Biochemist: The target is an SMI1/KNR4 family protein from Clostridium.

Target sequence: MSKLTKYIEDLRKKYGDAIVTKESHYDDMMLLKVPEPLREFYREYESLEMPFGIIDSIEISIRSSEAEPFKSEGWFSFGADRYFSFWLCAYKEDNYGNSIISWDHDIDDEIEAMDNNIIDFLNDMKEEYEEYRKE

Starting binder sequence: PPIALNPKEKEEAIEALKEIKSLVKNKNIDELISLVKETLEDLEEFTSKYAIALGVLLVRLLAMAEEGVIKNDKEERDQSMAYIDKFIEELRQ

Folding the sequences together gives this model.
């Protein structure tokens, strides 16, 4: 069981049937179309639905990434939370080794990466969601 | 945050978004695709952060409509309608 599969099963234990996965059907050529930090996800899953957001299929993500400013600035838009933020991954790490961000159009002028792998990113999103619920 | 649309433009955007939401709800896919494409074209003249974010939402919605997701996936339909409601709410502030 991969580290990612274990993490998703832990999410399923916590959130039950709200965790919905579709199994991957992607070959290596499809995987090369996405930024490397996301390839471990798409190797095992096509998509993921959670109480705190959705990871889209590669097909939807490629088309979502055609939107500006993502296209011109080199962002891959692979999902969204339930509260108006878009999940983005750069093809190239920033100066801090980060490539993944949740971008809220209301807050910042710049898109700035916050995580370097999908597991830590999803855990950050989960923790924000859980903090929101307690308040 | 402020939205860089005049009152007439806000009214037109709200009307368009309400119609898009109705087409999502009713799974009227052909009209949904057509209206979303028209709305994306209309948005090209605006450079506000709101217009950019709305464009991102609509590009994603178009992809989902064309790939059969809006027709077949209730959770994605509901999420799309909720996002549209959020954008309408932002225009009214």
């Amino acid at each position: 069981m991969s580290k990612l599969t274990k993490y998703i099963e832990d999410l399923r234990k916590k959130y039950g049937d709200a965790i919905v996965t579709k199994e991957s059907h992607y070959d290596d050529m499809m995987l090369l179309k996405v930024p490397e930090p996301l390839r471990e996800f798409y190797r095992e899953y096509e998509s993921l639905e959670m109480p705190f957001g959705i990871i889209d299929s590669i097909e939807i993500s490629i088309r979502s990434s055609e939107a500006e400013p993502f296209k011109s600035e080199g962002w891959f838009s692979f999902g969204a939370d339930r509260y108006f933020s878009f999940w983005l991954c750069a093809y190239k790490e920033d100066n801090y080794g980060n490539s993944i961000i949740s971008w809220d159009h209301d807050i910042d002028d710049e898109i700035e990466a916050m995580d370097n792998n999908i597991i830590d990113f999803l855990n950050d999103m989960k923790e924000e969601y859980e903090e929101y619920r307690k308040e | 945050p402020p939205i860089a649309l005049n009152p007439k433009e806000k009214e037109e955007a709200i009307e368009a978004l309400k119609e898009i939401k109705s087409l999502v709800k009713n799974k009227n896919i052909d009209e949904l695709i057509s209206l979303v494409k028209e709305t994306l074209e209309d948005l090209e003249e605006f450079t506000s952060k709101y217009a950019i974010a709305l464009g991102v939402l609509l590009v994603r919605l178009l992809a989902m409509a064309e790939e059969g997701v809006i027709k077949n996936d209730k959770e994605e339909r509901d999420q799309s309608m909720a996002y549209i409601d959020k954008f309408i709410e932002e225009l009214r502030q």

Structural biologist: Every structure and every effect on binding here is computed, not measured.

Biochemist: The first mutant puts D73Y and K86R into the binder. What happens?

Structural biologist: Computed binding goes down. Originally, the binder's loop residue D73 sits near the like charge of target E49, and K86 in helix 4 rests against target F84. The mutant has no reliably predicted placement, so its contacts can't explain the loss. The starting design remains our baseline.

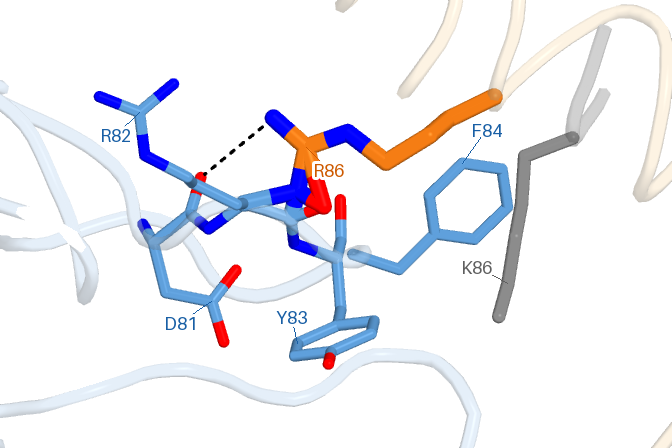
Binder K86R near target D81, R82, Y83 and F84, with the old side chain gray, the new one orange and target residues blue. In every panel, a dashed line is a polar contact in that particular model; only those that persist from model to model count as bonds in the text.

Biochemist: What about L57F with E75Q?

Structural biologist: Computed binding goes up sharply. Position 57 in helix 3 only grazes target F86 with either side chain. In helix 4, E75 lies close to target E49, acid beside acid, whereas neutral Q75 leans on target R82 and hydrogen bonds to it. Binder E76 also gains a salt bridge to that arginine and is no longer near target D56, though binder K49 loses its bridge to target D109. Less repulsion is a plausible cause, but neither mutation is tested alone. Both enter the baseline.

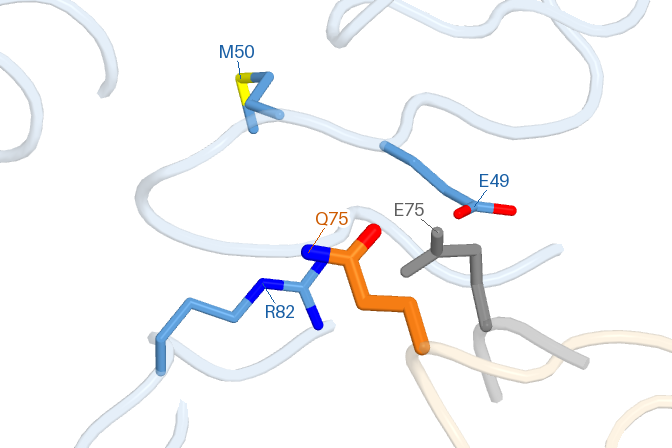
Binder E75Q with target E49, M50 and R82.

Biochemist: How do Y50I and V56A fare, both in helix 3?

Structural biologist: They send computed binding up, and both are kept. Position 50 has no lasting target contact before or after. A56 still meets target F70 and F86 but gives up valine's contact with W103. Elsewhere, binder K49 regains its bridge to target D109, and binder E90 hydrogen bonds to target H105. A smaller side chain may let the helix settle against the aromatic patch, although Y50I could contribute too.

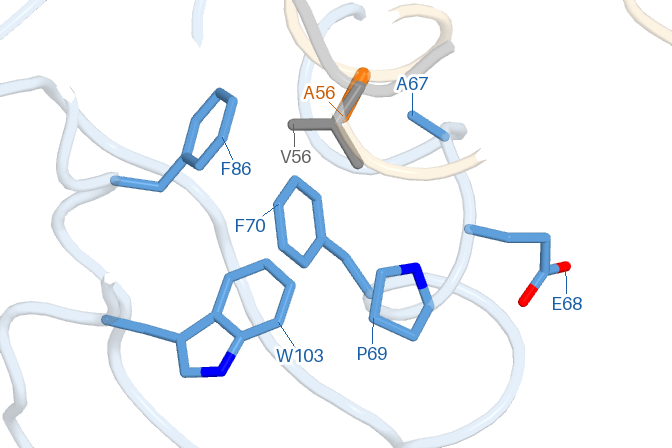
Binder V56A with target residues including F70, F86 and W103.

Biochemist: And Q75H with Y83F, in helix 4?

Structural biologist: Computed binding goes down a long way, so the baseline stands. Q75 lies against target R82, while H75 merely brushes target E49. Binder F83 still touches target F84, but without the hydroxyl it loses the hydrogen bond to the target's D81 backbone. The bridge from binder E76 to target R82 also disappears. Lost polar contacts probably matter, though I can't divide the blame.

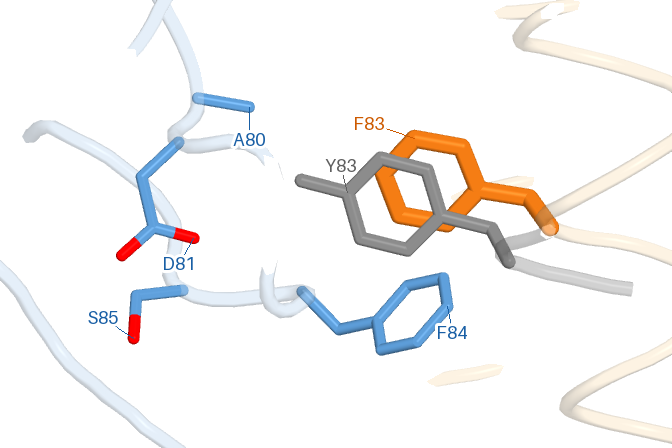
Binder Y83F beside target A80, D81, F84 and S85.

Biochemist: What does D73S do by itself?

Structural biologist: Computed binding holds about steady. Serine replaces the loop's like-charge encounter with target E49 by a hydrogen bond, and binder Q75 bonds to that glutamate as well. That looks favorable, so the contacts don't explain the lack of a gain. The baseline keeps D73.

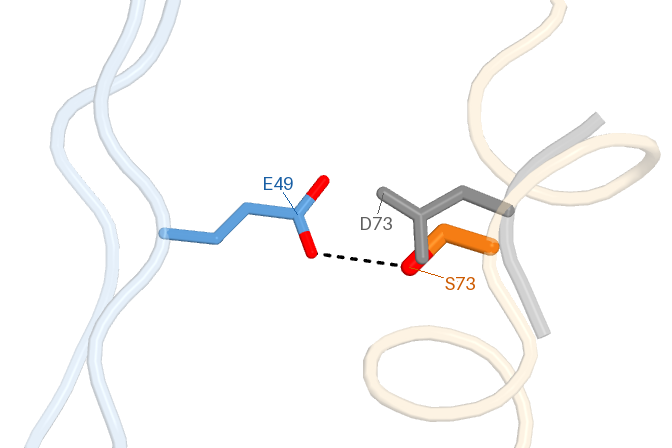
Binder D73S next to target E49.

Biochemist: Suppose Q75L is combined with E90A.

Structural biologist: Then computed binding goes down, and neither is kept. Leucine contacts target R82 as glutamine does, but has no polar group for these charged surroundings. Further along helix 4, A90 sheds the repulsion from target D106 together with the hydrogen bond to target H105. Either loss of polarity could be responsible.

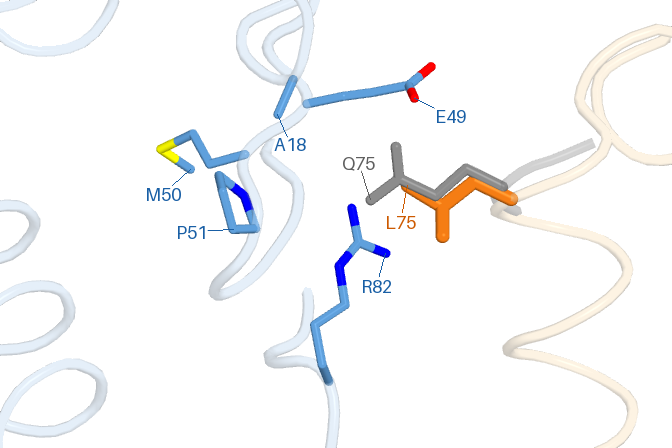
Binder Q75L among target A18, E49, M50, P51 and R82.

Biochemist: E67Q and E76V each remove an acid. What is the result?

Structural biologist: Computed binding goes down steeply. In helix 3, Q67 retains the contact with target I60 and adds a hydrogen bond to target D56. In helix 4, E76 touches target I54 and forms a salt bridge with target R82, whereas valine only rests against the arginine. The whole binder shifts, and its A63 comes away from target I60 and R63. That rearrangement may be the cost, but it can't be assigned to one mutation. Both are dropped.

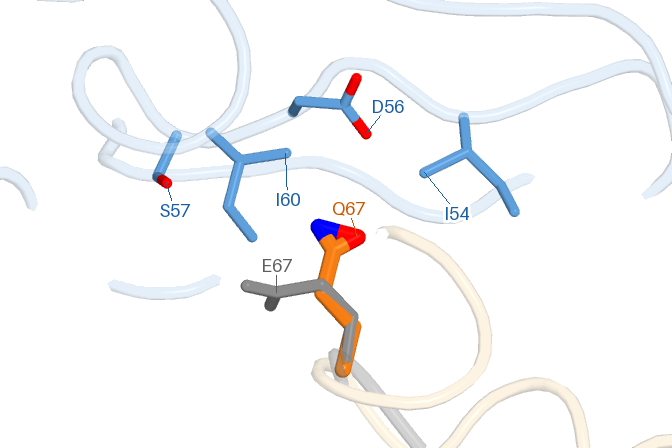
Binder E67Q near target I54, D56, S57 and I60, with the old binder laid onto the new pose.

Biochemist: What about reversing a charge with K86D?

Structural biologist: That takes computed binding down, so lysine stays. In the current baseline, K86 touches target F84 and forms a salt bridge with target D106. Aspartate keeps the ring contact but loses the bridge, and binder K49 also parts from target D109. This acidic target loop seems to be a poor neighbor for another negative charge.

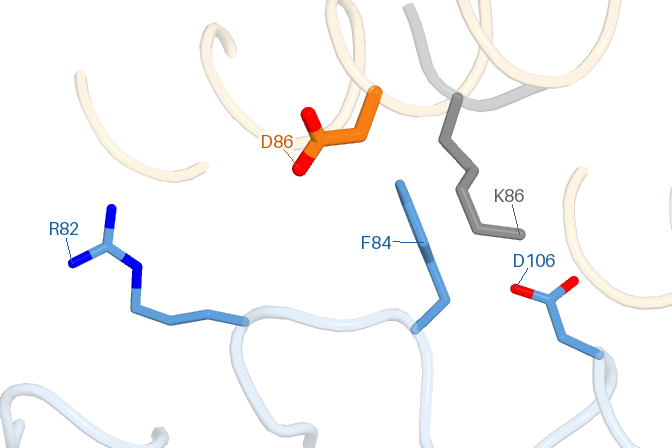
Binder K86D with target R82, F84 and D106.

Biochemist: And V59E, in helix 3?

Structural biologist: Computed binding goes down here too. Valine fits against target S64 and A67, while glutamate retains only A67. Binder Y83 also switches its backbone hydrogen bond from target D81 to F84. A compact nonpolar group probably suits this spot better than a long acid that gains no charged partner. V59 remains.

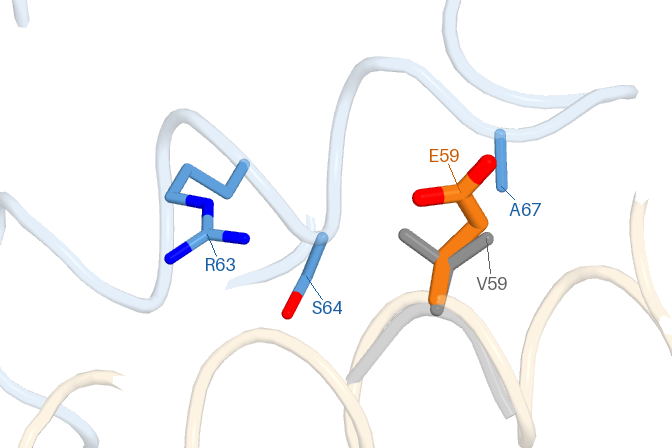
Binder V59E beside target R63, S64 and A67.

Biochemist: How does the mutant with K86G and E90I compare?

Structural biologist: Its computed binding goes down, leaving the baseline unchanged. Glycine hardly reaches target F84 and cannot bridge to target D106. Isoleucine loses E90's hydrogen bond to target H105 and only skims D106. This end of helix 4 appears to lose its hold, and glycine may also loosen the helix itself.

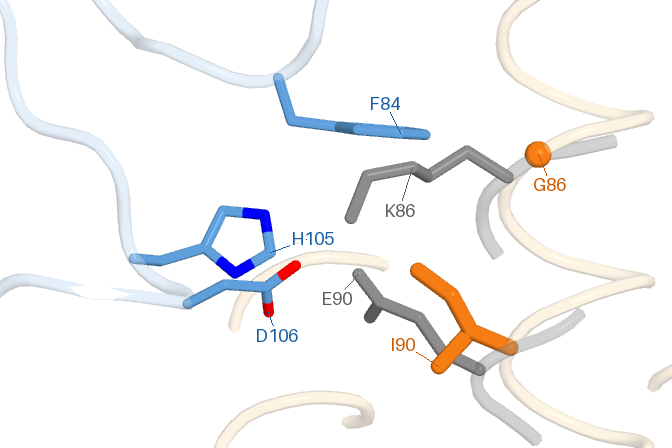
Binder K86G and E90I with target F84, H105 and D106.

Biochemist: What happens with E76A alone?

Structural biologist: Computed binding goes up, and A76 joins the baseline. Glutamate bridges to target R82 and touches target I54, but it also sits near target E49. Alanine makes only a glancing contact with I54. Meanwhile binder I52, V69 and Q75 gain contacts with target E68, I60 and E49, respectively. I infer that removing charge and bulk here is worth more than the salt bridge. Losing that bridge is therefore unlikely to explain the earlier E67Q and E76V result by itself.

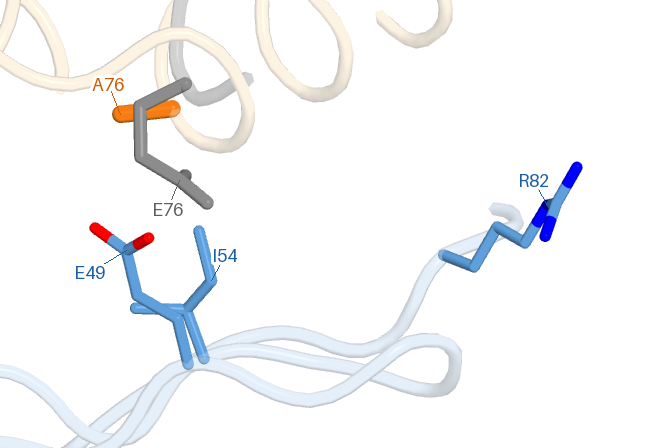
Binder E76A near target E49, I54 and R82.

Biochemist: Take R60V with A63R, both in helix 3.

Structural biologist: Computed binding goes down heavily, and both are discarded. In the baseline, binder R60 forms a salt bridge with target D56, and binder A63 tucks against target I60 and R63. Valine can't make that bridge, and the new arginine would bring bulk and positive charge beside the target's own. That is only inference, because the mutant can't be placed with confidence.

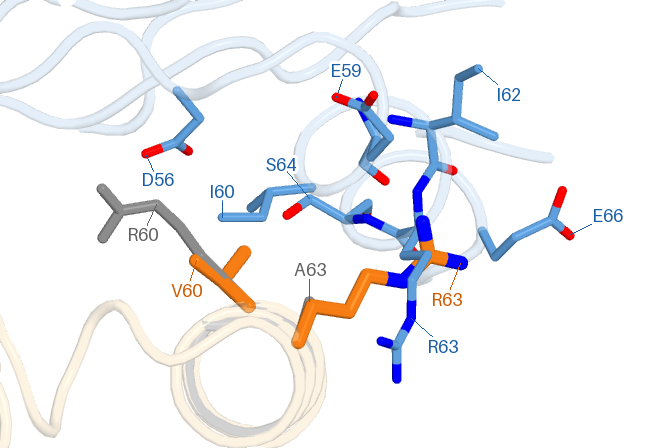
Binder R60V and A63R laid onto the earlier design's pose, near target residues including D56, I60 and R63.

Biochemist: What does a larger ring do, with Y83W in the binder?

Structural biologist: It leaves computed binding about level. By now the tyrosine hydrogen bonds to the target backbone at D81, F84 and S85, and to the D81 side chain. Tryptophan keeps the D81 backbone bond and spreads across target A80, F84, S85 and F86. Broader packing may offset the lost polar contacts. Tyrosine stays in the baseline.

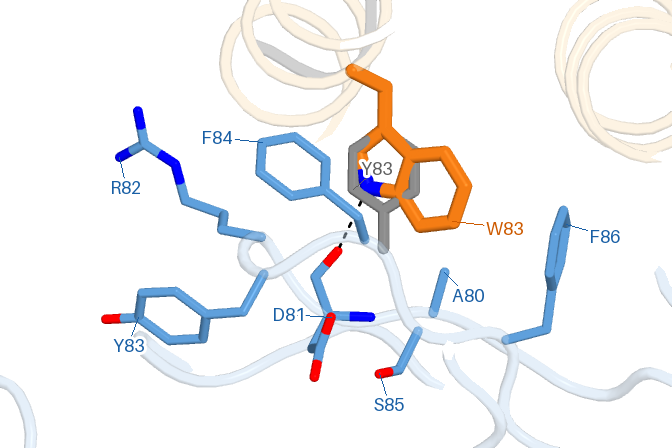
Binder Y83W with the target stretch from A80 to F86.

Biochemist: And D30E, in helix 2?

Structural biologist: Computed binding is essentially unchanged. Neither acid has a persistent contact with the target, and the charge is the same, so little effect is expected. D30 is retained.

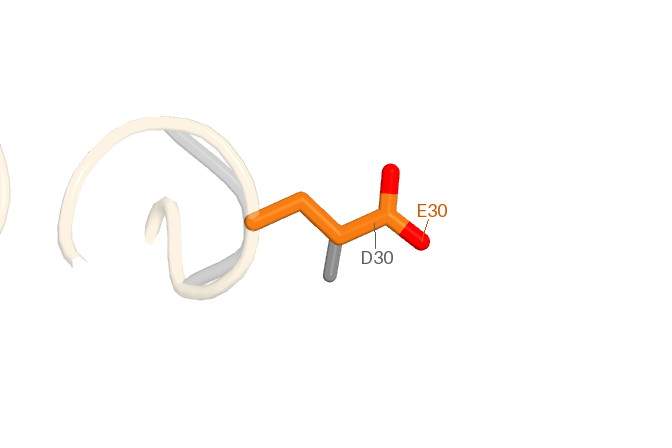
Binder D30E, with no target residue close enough to be drawn.

Biochemist: How about L62I together with D73L?

Structural biologist: Computed binding goes far down, so neither carries forward. Position 62 in helix 3 scarcely meets target R63 either way. In this baseline, binder D73 forms a salt bridge with target K22 and touches target E49, while leucine finds no stable partner. Binder Q75 loses target E49, and binder Q79 loses target I54 and its bond to the A80 backbone. New contacts, including a bridge from binder K71 to target E49, apparently don't compensate. The loop may need a polar residue, which would fit the earlier serine, but L62I could share the blame.

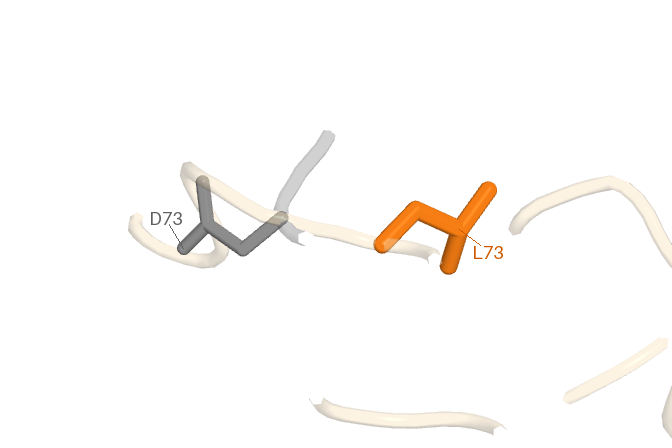
Binder D73L, with the old binder laid onto the new pose and no target residue close enough to be drawn.

Biochemist: What comes of A63P and Q75M?

Structural biologist: Computed binding goes down by a wide margin, and the baseline holds. No dependable pose emerges, so I can reason only from the old contacts. Proline could distort helix 3 where A63 meets target I60 and R63. Methionine can't reproduce the hydrogen bond that Q75 now makes to the target's A18 backbone.

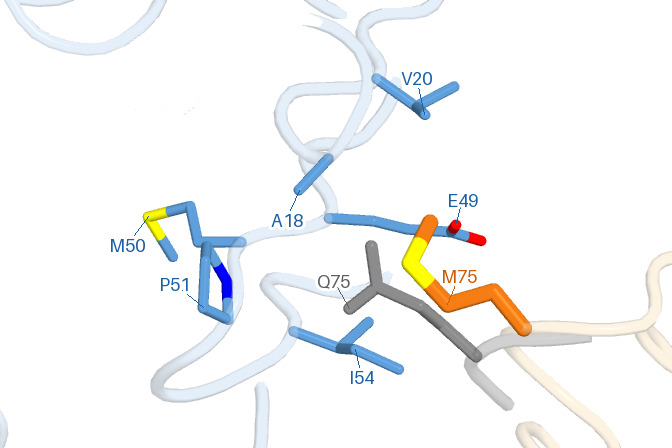
Binder Q75M laid onto the earlier design's pose, near target residues including A18, E49 and M50.

Biochemist: And Q79K with Y83F, a turn apart in helix 4?

Structural biologist: That pair drives computed binding down strongly and is set aside. Q79 hydrogen bonds to the target backbone at A80 and D81. Lysine bonds to the target's M50 backbone instead, while still touching I54. Binder F83 lies against target A80 and F84 but makes none of tyrosine's hydrogen bonds. Both mutants containing Y83F fare much worse, which suggests that bonding to this backbone matters, though neither isolates the hydroxyl.

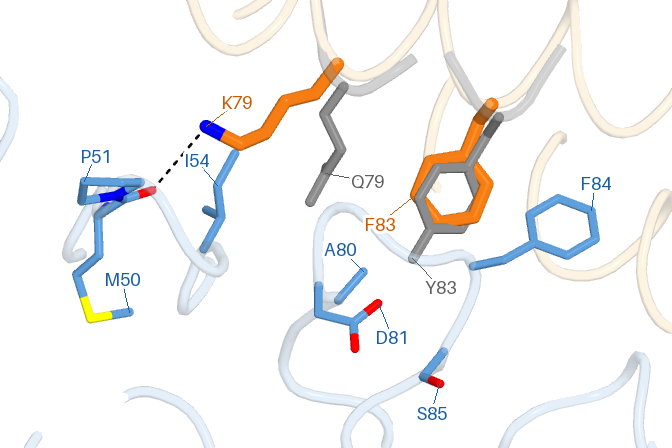
Binder Q79K and Y83F with target residues including M50, I54, A80, D81 and F84.

Biochemist: What is the effect of R60L with A63W?

Structural biologist: Computed binding goes down severely, and neither is adopted. Leucine has no charge to pair with target D56, and tryptophan is probably too large for alanine's place against target I60 and R63. The mutant's position on the target is too uncertain to confirm either idea.

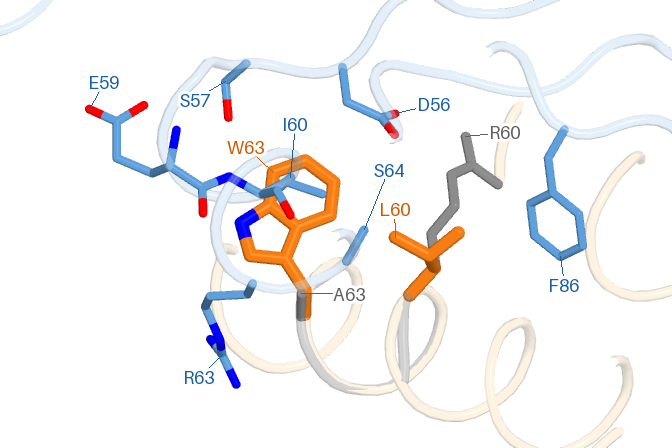
Binder R60L and A63W laid onto the earlier design's pose, near target residues including D56, I60 and R63.

Biochemist: How does Y83W behave alongside E90V?

Structural biologist: Computed binding stays about where it is, and so does the baseline. Tryptophan again keeps the bond to the target's D81 backbone, and its packing now extends to target R82 and H105. V90 gives up the hydrogen bond to H105, escapes the like charge of target D106 and just brushes target F84. These changes may cancel, and E90 looks dispensable in this setting.

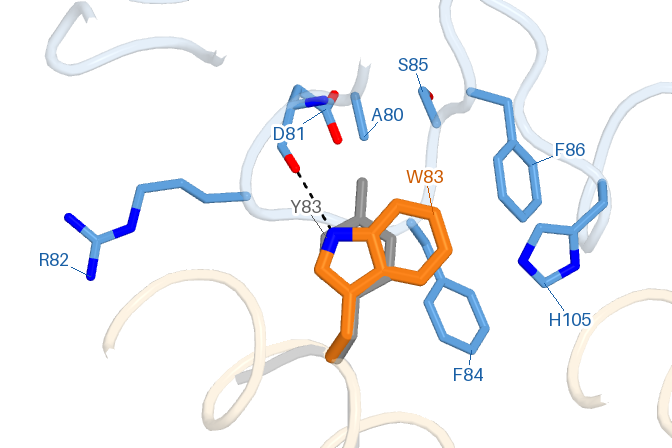
Binder Y83W with target residues including D81, R82, F84, F86 and H105.

Biochemist: Which design comes out best overall?

Structural biologist: The one carrying Y50I, V56A, L57F, E75Q and E76A. Its computed binding is far above that of the start, and its interface is predicted with confidence.

Final binder sequence: PPIALNPKEKEEAIEALKEIKSLVKNKNIDELISLVKETLEDLEEFTSKIAIALGAFLVRLLAMAEEGVIKNDKQARDQSMAYIDKFIEELRQ

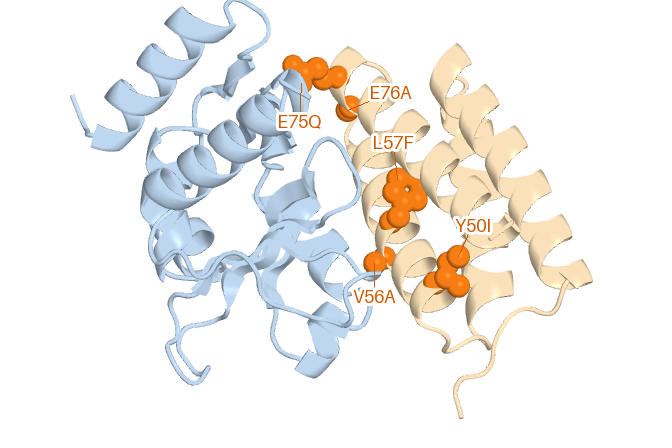
The whole final complex, with the target pale blue, the binder pale orange and side chains that differ from the start as orange spheres.

Biochemist: So what does this target want from a binder?

Structural biologist: The predictions favor an interface carried by helices 3 and 4. On helix 3, they favor compact nonpolar side chains: A56 against target F70 and F86, V59 against target S64 and A67, and A63 against target I60 and R63. Complementary charges surround these, with binder R60 pairing with target D56, binder E66 and E67 with target R63, and binder K49 with target D108.

On helix 4, they favor neutral residues near target E49, namely glutamine at 75 and alanine at 76. Binder Q79 and Y83 supply hydrogen bonds to the target backbone around D81, and tryptophan, another ring that can donate a hydrogen bond, serves about as well at 83. Lysine is preferred to aspartate at 86, and the loop before this helix seems to suit a polar residue at 73.

The predictions argue most directly against acids at binder positions 59, 76 and 86. With less certainty, since those mutations come in pairs, they also argue against bulk or proline at 63, removing the arginine at 60, nonpolar residues at 73 or 75, and giving up the hydrogen bonds that 79 and 83 make around target D81.